# A nanobody against a helical face of a Vibrionaceae peptidase

The surface covered by this nanobody was mostly helical, a stretch of a Vibrionaceae peptidase where small alanine and serine side chains lay among charged ones, with a loop alongside. None of these binders was made or assayed, and all structures and effects on binding are computed predictions.

Target sequence: MPLLSSCASPTKPEPIVVTEYILPPEGLIVPCYKPQVIGTWPQIVTQDIPRLKAALSECAAQADEYLQWRTQKNKPG

Starting nanobody: QLQLVESGGGLVQAGGSMRLSCAASRNIAGYVVGWHRQAPGKQRELVAKIILDRTHYADSVKGRFTISRDNTKNTVYLQMNSLKVEDTAVYYCAAYDADEARQYWGQGTQVTVSS

Folding the sequences together gives this model.
């Protein structure tokens, strides 16, 4: 009668999975700067566009730094 | 092609000051330029960065370090004051070109702070 008690083992408990998260260094990812838009001429050209381009560049640099960090942490080998 | 050359590193006593320079081979006025450092056995970390009139500092250096630029010389500086032994590291200059999504690195300069 051993087949009736445990031979089916079809309900083996799943192993306990403990997920460990590797976080990037503090300060690598922060909210991007969003400059206010003045919206009047000539300030759209002389201030708004340069400030928006700078903010985008700063935020894009941060994203690329994170992707570099993530690639090095996930590199096989 | 953009080349970055760091200078100004060396040995300094704790409490002292030092200024690092990063000279670029061409105009970097629109780039995000920063200083990173790597101490032995540690991950490379951002120290400071500058774009236009905006600056950012790691918490560990706020109030002691100042990043600045001289666009007429294509040079970015890091003034380091009140140096501590834990500031000992290789310091790297980096410049990011968002238009090409490309980051350029210098070769690094050693900063050693003795107690």
């Amino acid at each position: 009668m051993p087949l009736l008690s445990s031979c089916a083992s079809p309900t083996k408990p799943e192993p306990i999975v403990v997920t460990e998260y590797i976080l990037p260094p503090e300060g690598l990812i922060v909210p991007c700067y969003k400059p206010q838009v003045i919206g009047t001429w000539p300030q759209i050209v002389t201030q708004d566009i340069p400030r928006l381009k700078a903010a985008l560049s700063e935020c894009a640099a941060q994203a690329d730094e994170y992707l570099q960090w993530r690639t090095q942490k996930n590199k096989p080998g | 092609q953009l080349q970055l050359v760091e200078s100004g590193g060396g040995l300094v006593q704790a409490g002292g000051s030092m200024r690092l320079s990063c000279a670029a081979s061409r105009n970097i006025a629109g780039y995000v330029v920063g200083w990173h450092r790597q101490a032995p056995g540690k991950q490379r970390e951002l120290v400071a960065k500058i774009i236009l009139d905006r600056t950012h500092y790691a918490d560990s250096v706020k109030g002691r370090f100042t990043i600045s630029r001289d666009n007429t010389k294509n040079t970015v500086y890091l003034q380091m004051n009140s140096l501590k032994v834990e500031d000992t590291a290789v310091y790297y200059c980096a410049a990011y070109d968002a238009d090409e999504a490309r980051q350029y690195w210098g070769q690094g300069t050693q900063v050693t702070v003795s107690s």

Residues are numbered sequentially along each chain, not by an antibody scheme. Each design was made from the best one so far, called the parent, and compared with it.

## CDR3 along the helix

The first design changed alanine 101 to arginine in the binder's CDR3. The starting nanobody had no reliable placement on the target, so no contacts could be assigned to the alanine. Predicted binding improved, and this design became the parent. Arg101 formed a salt bridge with target Asp64, which probably helped fix the loop against the helix.

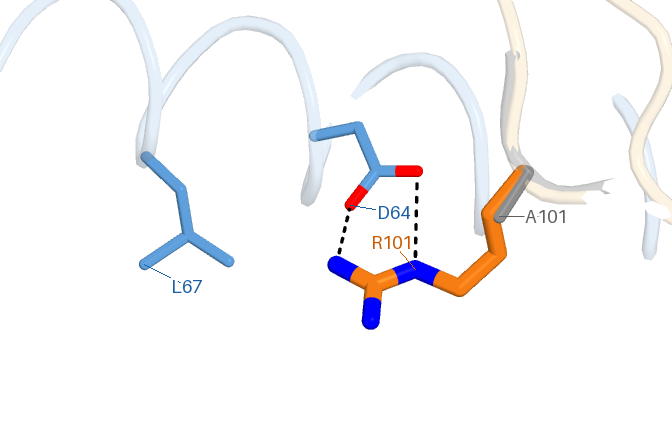
Alanine 101 to arginine near target Asp64 and Leu67, with the old side chain in gray, the new one in orange and target residues in blue. These views use one predicted model apiece and draw its polar contacts as dashes; a bond that most other predictions lack is treated as absent in the text.

In the same loop, alanine 98, which rested against target Ser57, was changed to threonine. This was predicted to destabilize the complex, so alanine stayed. The variant could not be placed with confidence; a branched side chain may have been too bulky so close to the helix.

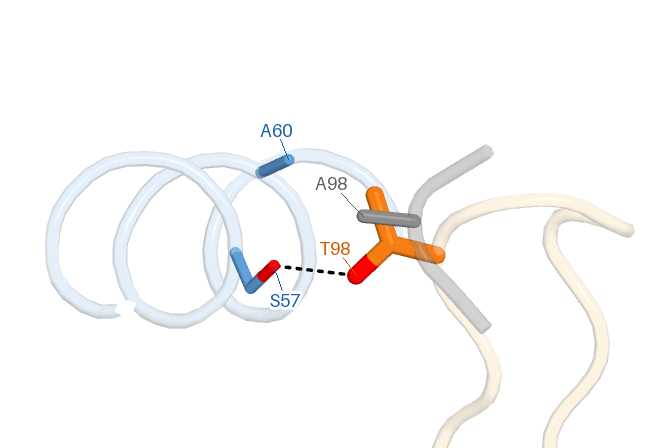
Alanine 98 to threonine, with target Ser57 and Ala60.

## CDR2 around target Ala54

Binder Ile51 packed against target Ala54 and Glu58, and the next design changed this isoleucine to phenylalanine. Predicted binding was greatly reduced. No dependable arrangement of the complex emerged, perhaps because the rigid ring did not fit the space that isoleucine occupied.

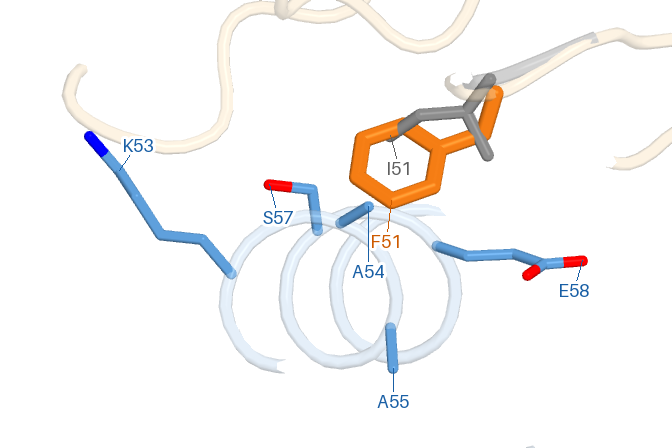
Isoleucine 51 to phenylalanine, laid onto the parent's pose, with target Ala54, Ser57 and Glu58.

Its neighbour, leucine 52, lay against target Arg51 and Ala54 and was changed to glycine. The change was predicted to destabilize the complex severely, and the parent was kept. The binder's position became uncertain. Glycine removed the nonpolar side chain and may also have loosened the loop.

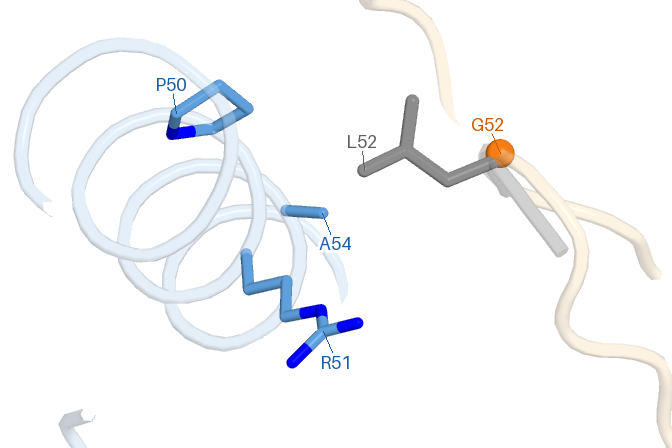
Leucine 52 to glycine, laid onto the parent's pose, with target Pro50, Arg51 and Ala54.

## The acidic residues of the helix

Changing arginine 101 to glycine altered the binder residue paired with target Asp64. Predicted binding was reduced, and arginine was retained. As with alanine here, the nanobody had no well-defined position, which supported the idea that the salt bridge helped locate it.

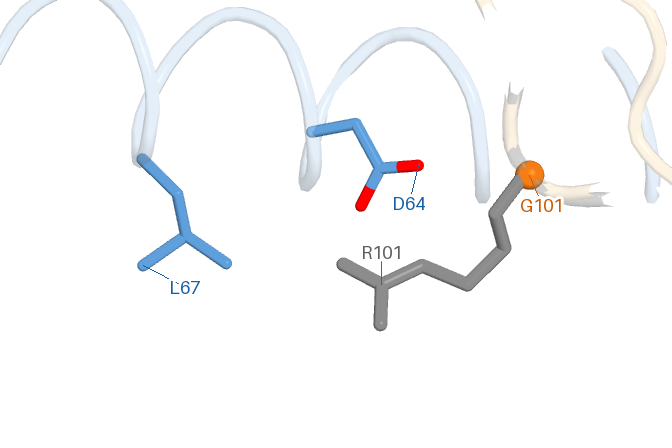
Arginine 101 to glycine, with target Asp64 and Leu67.

In CDR2, arginine 54 was changed to tyrosine. The arginine had leaned on target Tyr33 and formed a salt bridge with target Glu58. Predicted binding was greatly improved, making this the new parent. Tyr54 packed against both of those residues, and other contacts shifted. Binder Lys49 now formed a salt bridge with Glu58, binder Asp53 formed one with target Arg51, and framework Gln43 met target Pro25, while binder Ile51 lost its contact with Glu58. The gain probably reflected this wider adjustment, with the ring supplying a broad packing surface and lysine taking over the charge pairing.

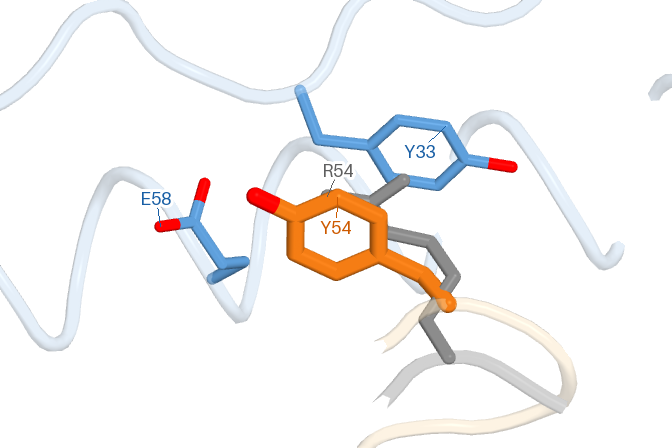
Arginine 54 to tyrosine, with target Tyr33 and Glu58.

## The CDR2 turn

The next design changed tyrosine 54 to leucine, replacing the ring that lay on target Tyr33 and Glu58. Predicted binding fell sharply. Leucine still reached Tyr33, but touched target Ala54 and Ala55 in place of Glu58. Hydrophobicity alone apparently could not substitute for the reach and flat face of tyrosine.

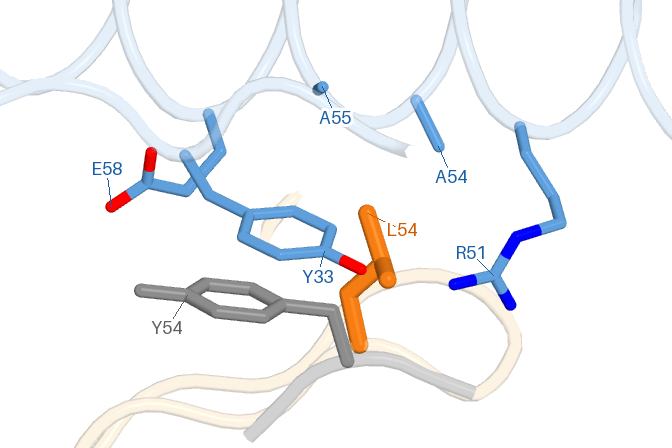
Tyrosine 54 to leucine, with target Tyr33, Ala54, Ala55 and Glu58.

Binder leucine 52, which in this parent contacted target Pro50 and Ala54, was changed to histidine. A large destabilization of the complex was predicted, with no trustworthy placement of the binder. A polar ring was probably a poor match for the nonpolar patch formed by proline and alanine.

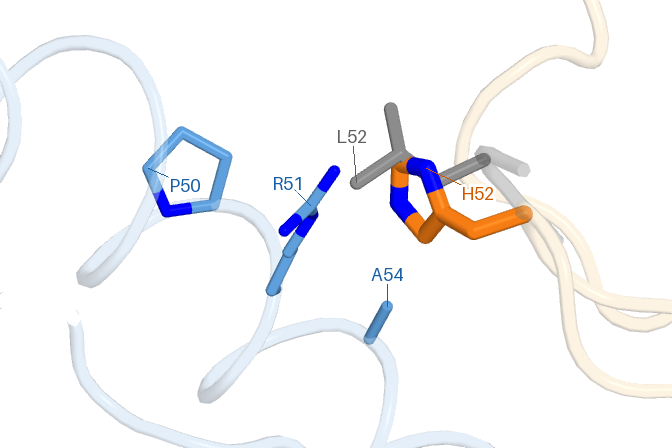
Leucine 52 to histidine, with target Pro50, Arg51 and Ala54.

Changing tyrosine 54 to valine again altered the binder's contact with target Tyr33 and Glu58. Predicted binding was much reduced, and the geometry of the complex was left unresolved. Valine was presumably too short to span the two partners, and tyrosine remained.

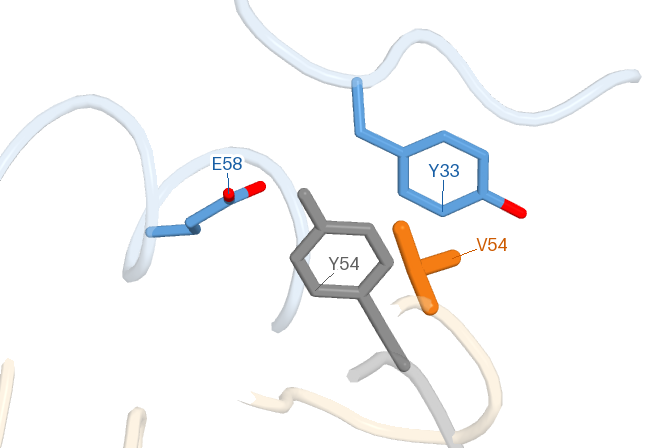
Tyrosine 54 to valine, with target Tyr33 and Glu58.

Another design changed leucine 52 to serine, opposite target Pro50 and Ala54. It was predicted to destabilize the complex strongly, and no clear binding arrangement was found. Together with glycine and histidine, serine suggested that this position needed a sizeable nonpolar side chain, and leucine stayed.

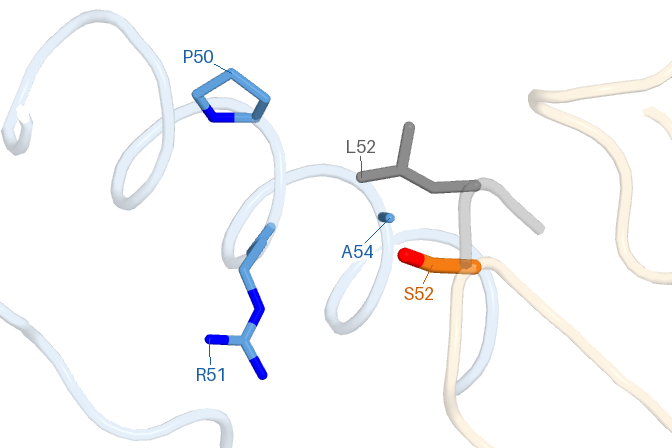
Leucine 52 to serine, with target Pro50, Arg51 and Ala54.

## CDR1 at the middle of the helix

Valine 32 of the binder sat against target Ser57 and Ala61 and was changed to threonine. Predicted binding dropped steeply. Threonine only grazed those two residues and target Glu58. Since valine and threonine have nearly the same shape, the likely cost was putting a hydroxyl where a methyl group had packed.

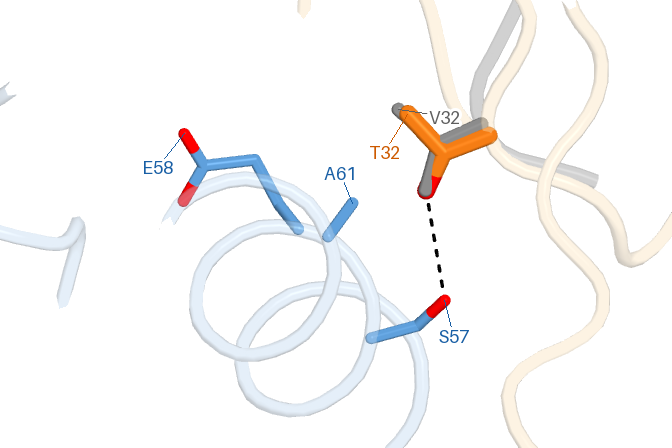
Valine 32 to threonine, with target Ser57, Glu58 and Ala61.

At the same contact with target Ser57 and Ala61, valine 32 was changed to glutamine. Predicted binding was greatly reduced, so valine was kept. The nanobody could not be positioned reliably. Glutamine is both longer and more polar, and either property could have disturbed this close fit.

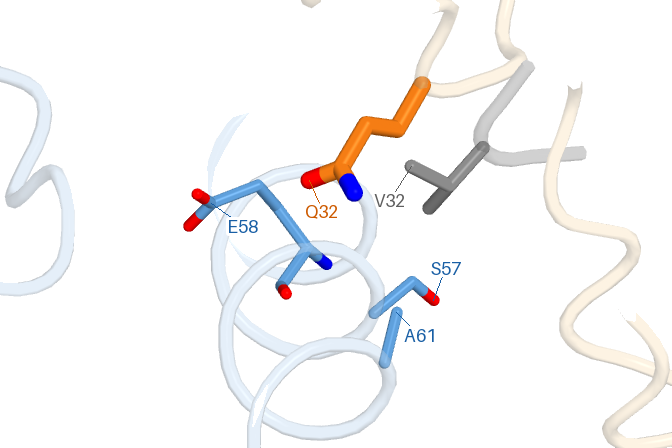
Valine 32 to glutamine, with target Ser57, Glu58 and Ala61.

## CDR3 beside target Asp64 and Glu65

Changing arginine 101 to glutamate reversed the charge of the binder residue bridged to target Asp64. The complex was predicted to be less stable. Glu101 made no consistent contact with the target, as might be expected if the two carboxylates repelled each other.

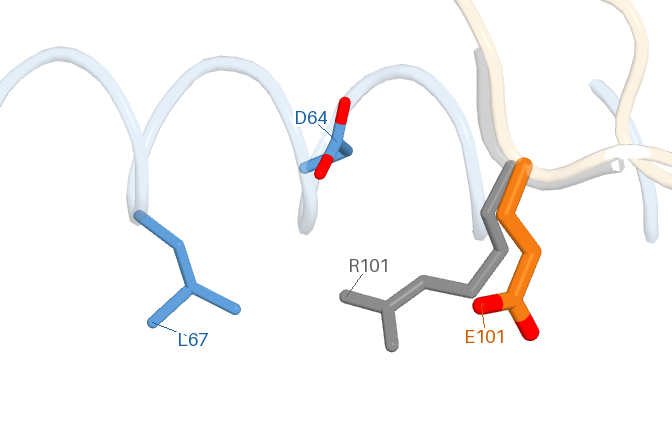
Arginine 101 to glutamate, with target Asp64 and Leu67.

Arginine 101, still paired with target Asp64 in the parent, was then changed to tyrosine. The predicted loss of binding was large, and arginine remained. Tyr101 only brushed Asp64, and binder Tyr96 lost its hydrogen bond to that aspartate. Disturbing both interactions may explain the size of the loss.

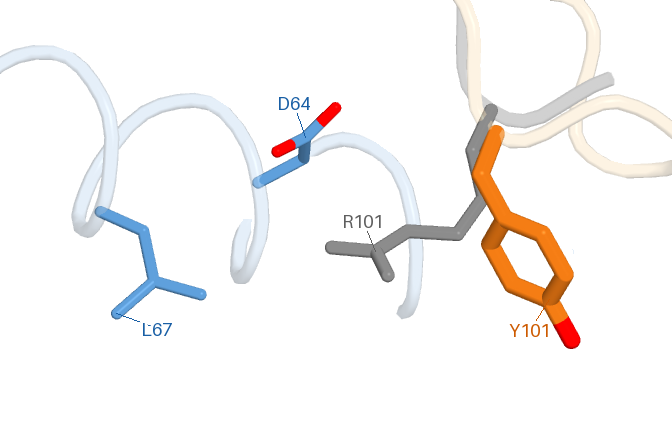
Arginine 101 to tyrosine, with target Asp64 and Leu67.

Further along CDR3, glutamine 103 was changed to leucine. The glutamine had both packed against target Glu65 and hydrogen-bonded to it. This change was predicted to stabilize the complex and was carried forward. Leu103 kept the packing without the hydrogen bond, while framework Gln43 gained a hydrogen bond to the backbone of target Leu23. The old bond may have been worth little in competition with water, though the contacts did not show whether the benefit arose locally or at the framework.

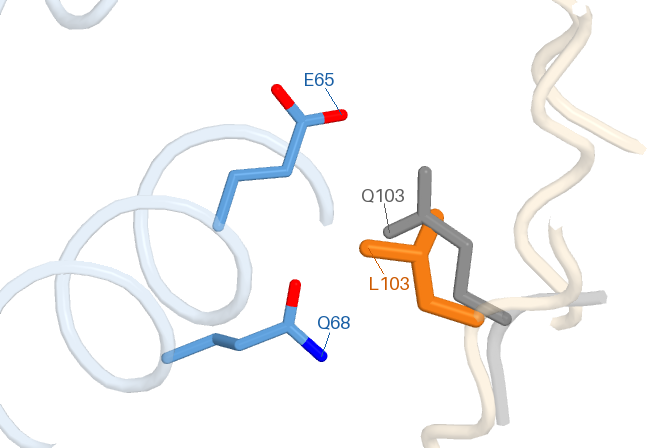
Glutamine 103 to leucine, with target Glu65 and Gln68.

## CDR2 against the helix

In the new parent, binder isoleucine 51 rested on target Ala54, and it was changed to serine. Predicted binding was greatly reduced, so the change was not kept. Ser51 made a hydrogen bond to the backbone of Ala54, which apparently did not repay the lost packing. With phenylalanine also disfavored, the position seemed to suit a medium-sized aliphatic side chain.

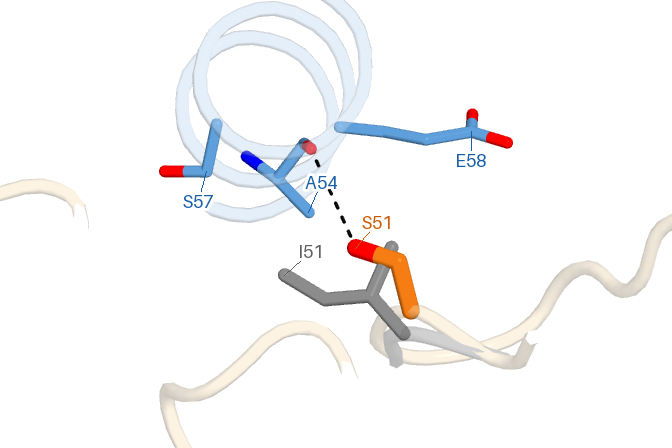
Isoleucine 51 to serine, with target Ala54, Ser57 and Glu58.

## The interface as a whole

The best design carried three changes: alanine 101 to arginine, arginine 54 to tyrosine and glutamine 103 to leucine. Its predicted binding was greatly improved over the start, and its interface was modelled with moderate confidence.

Best design: QLQLVESGGGLVQAGGSMRLSCAASRNIAGYVVGWHRQAPGKQRELVAKIILDYTHYADSVKGRFTISRDNTKNTVYLQMNSLKVEDTAVYYCAAYDADERRLYWGQGTQVTVSS

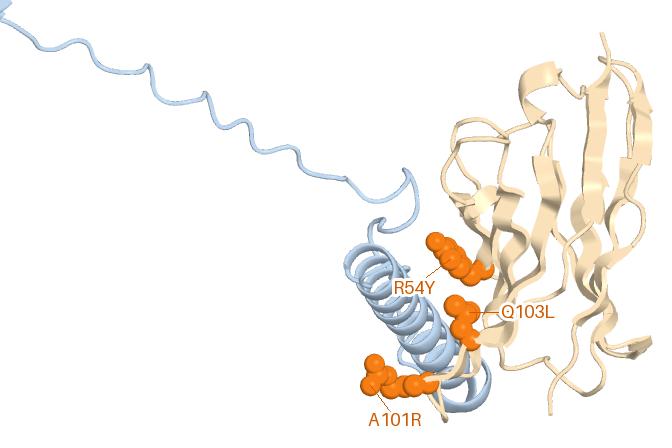
The whole final complex, with the target in pale blue, the binder in pale orange and the side chains that differ from the start as orange spheres.

The predictions favored a binder that laid closely fitting aliphatic side chains on the small residues of the helix: Val32 on target Ser57 and Ala61, Ile51 on target Ala54, Leu52 on target Pro50, Arg51 and Ala54, and a small Ala98 on target Ser57. At binder position 54 they preferred tyrosine, spanning target Tyr33 and Glu58, and at position 103 leucine against target Glu65.

Around this core they favored complementary charge, most clearly Arg101 facing target Asp64, which also accepted a hydrogen bond from binder Tyr96. Binder Lys49 and Asp53 paired with target Glu58 and Arg51, and binder Gln43 and His56 reached the target's loop, although these supporting positions were never varied.

The changes to avoid, by these predictions, were polar replacements at binder positions 32, 51 and 52, glycine at 52, a bulky ring at 51, threonine at 98, shorter aliphatic side chains at 54, and loss of the positive charge at 101.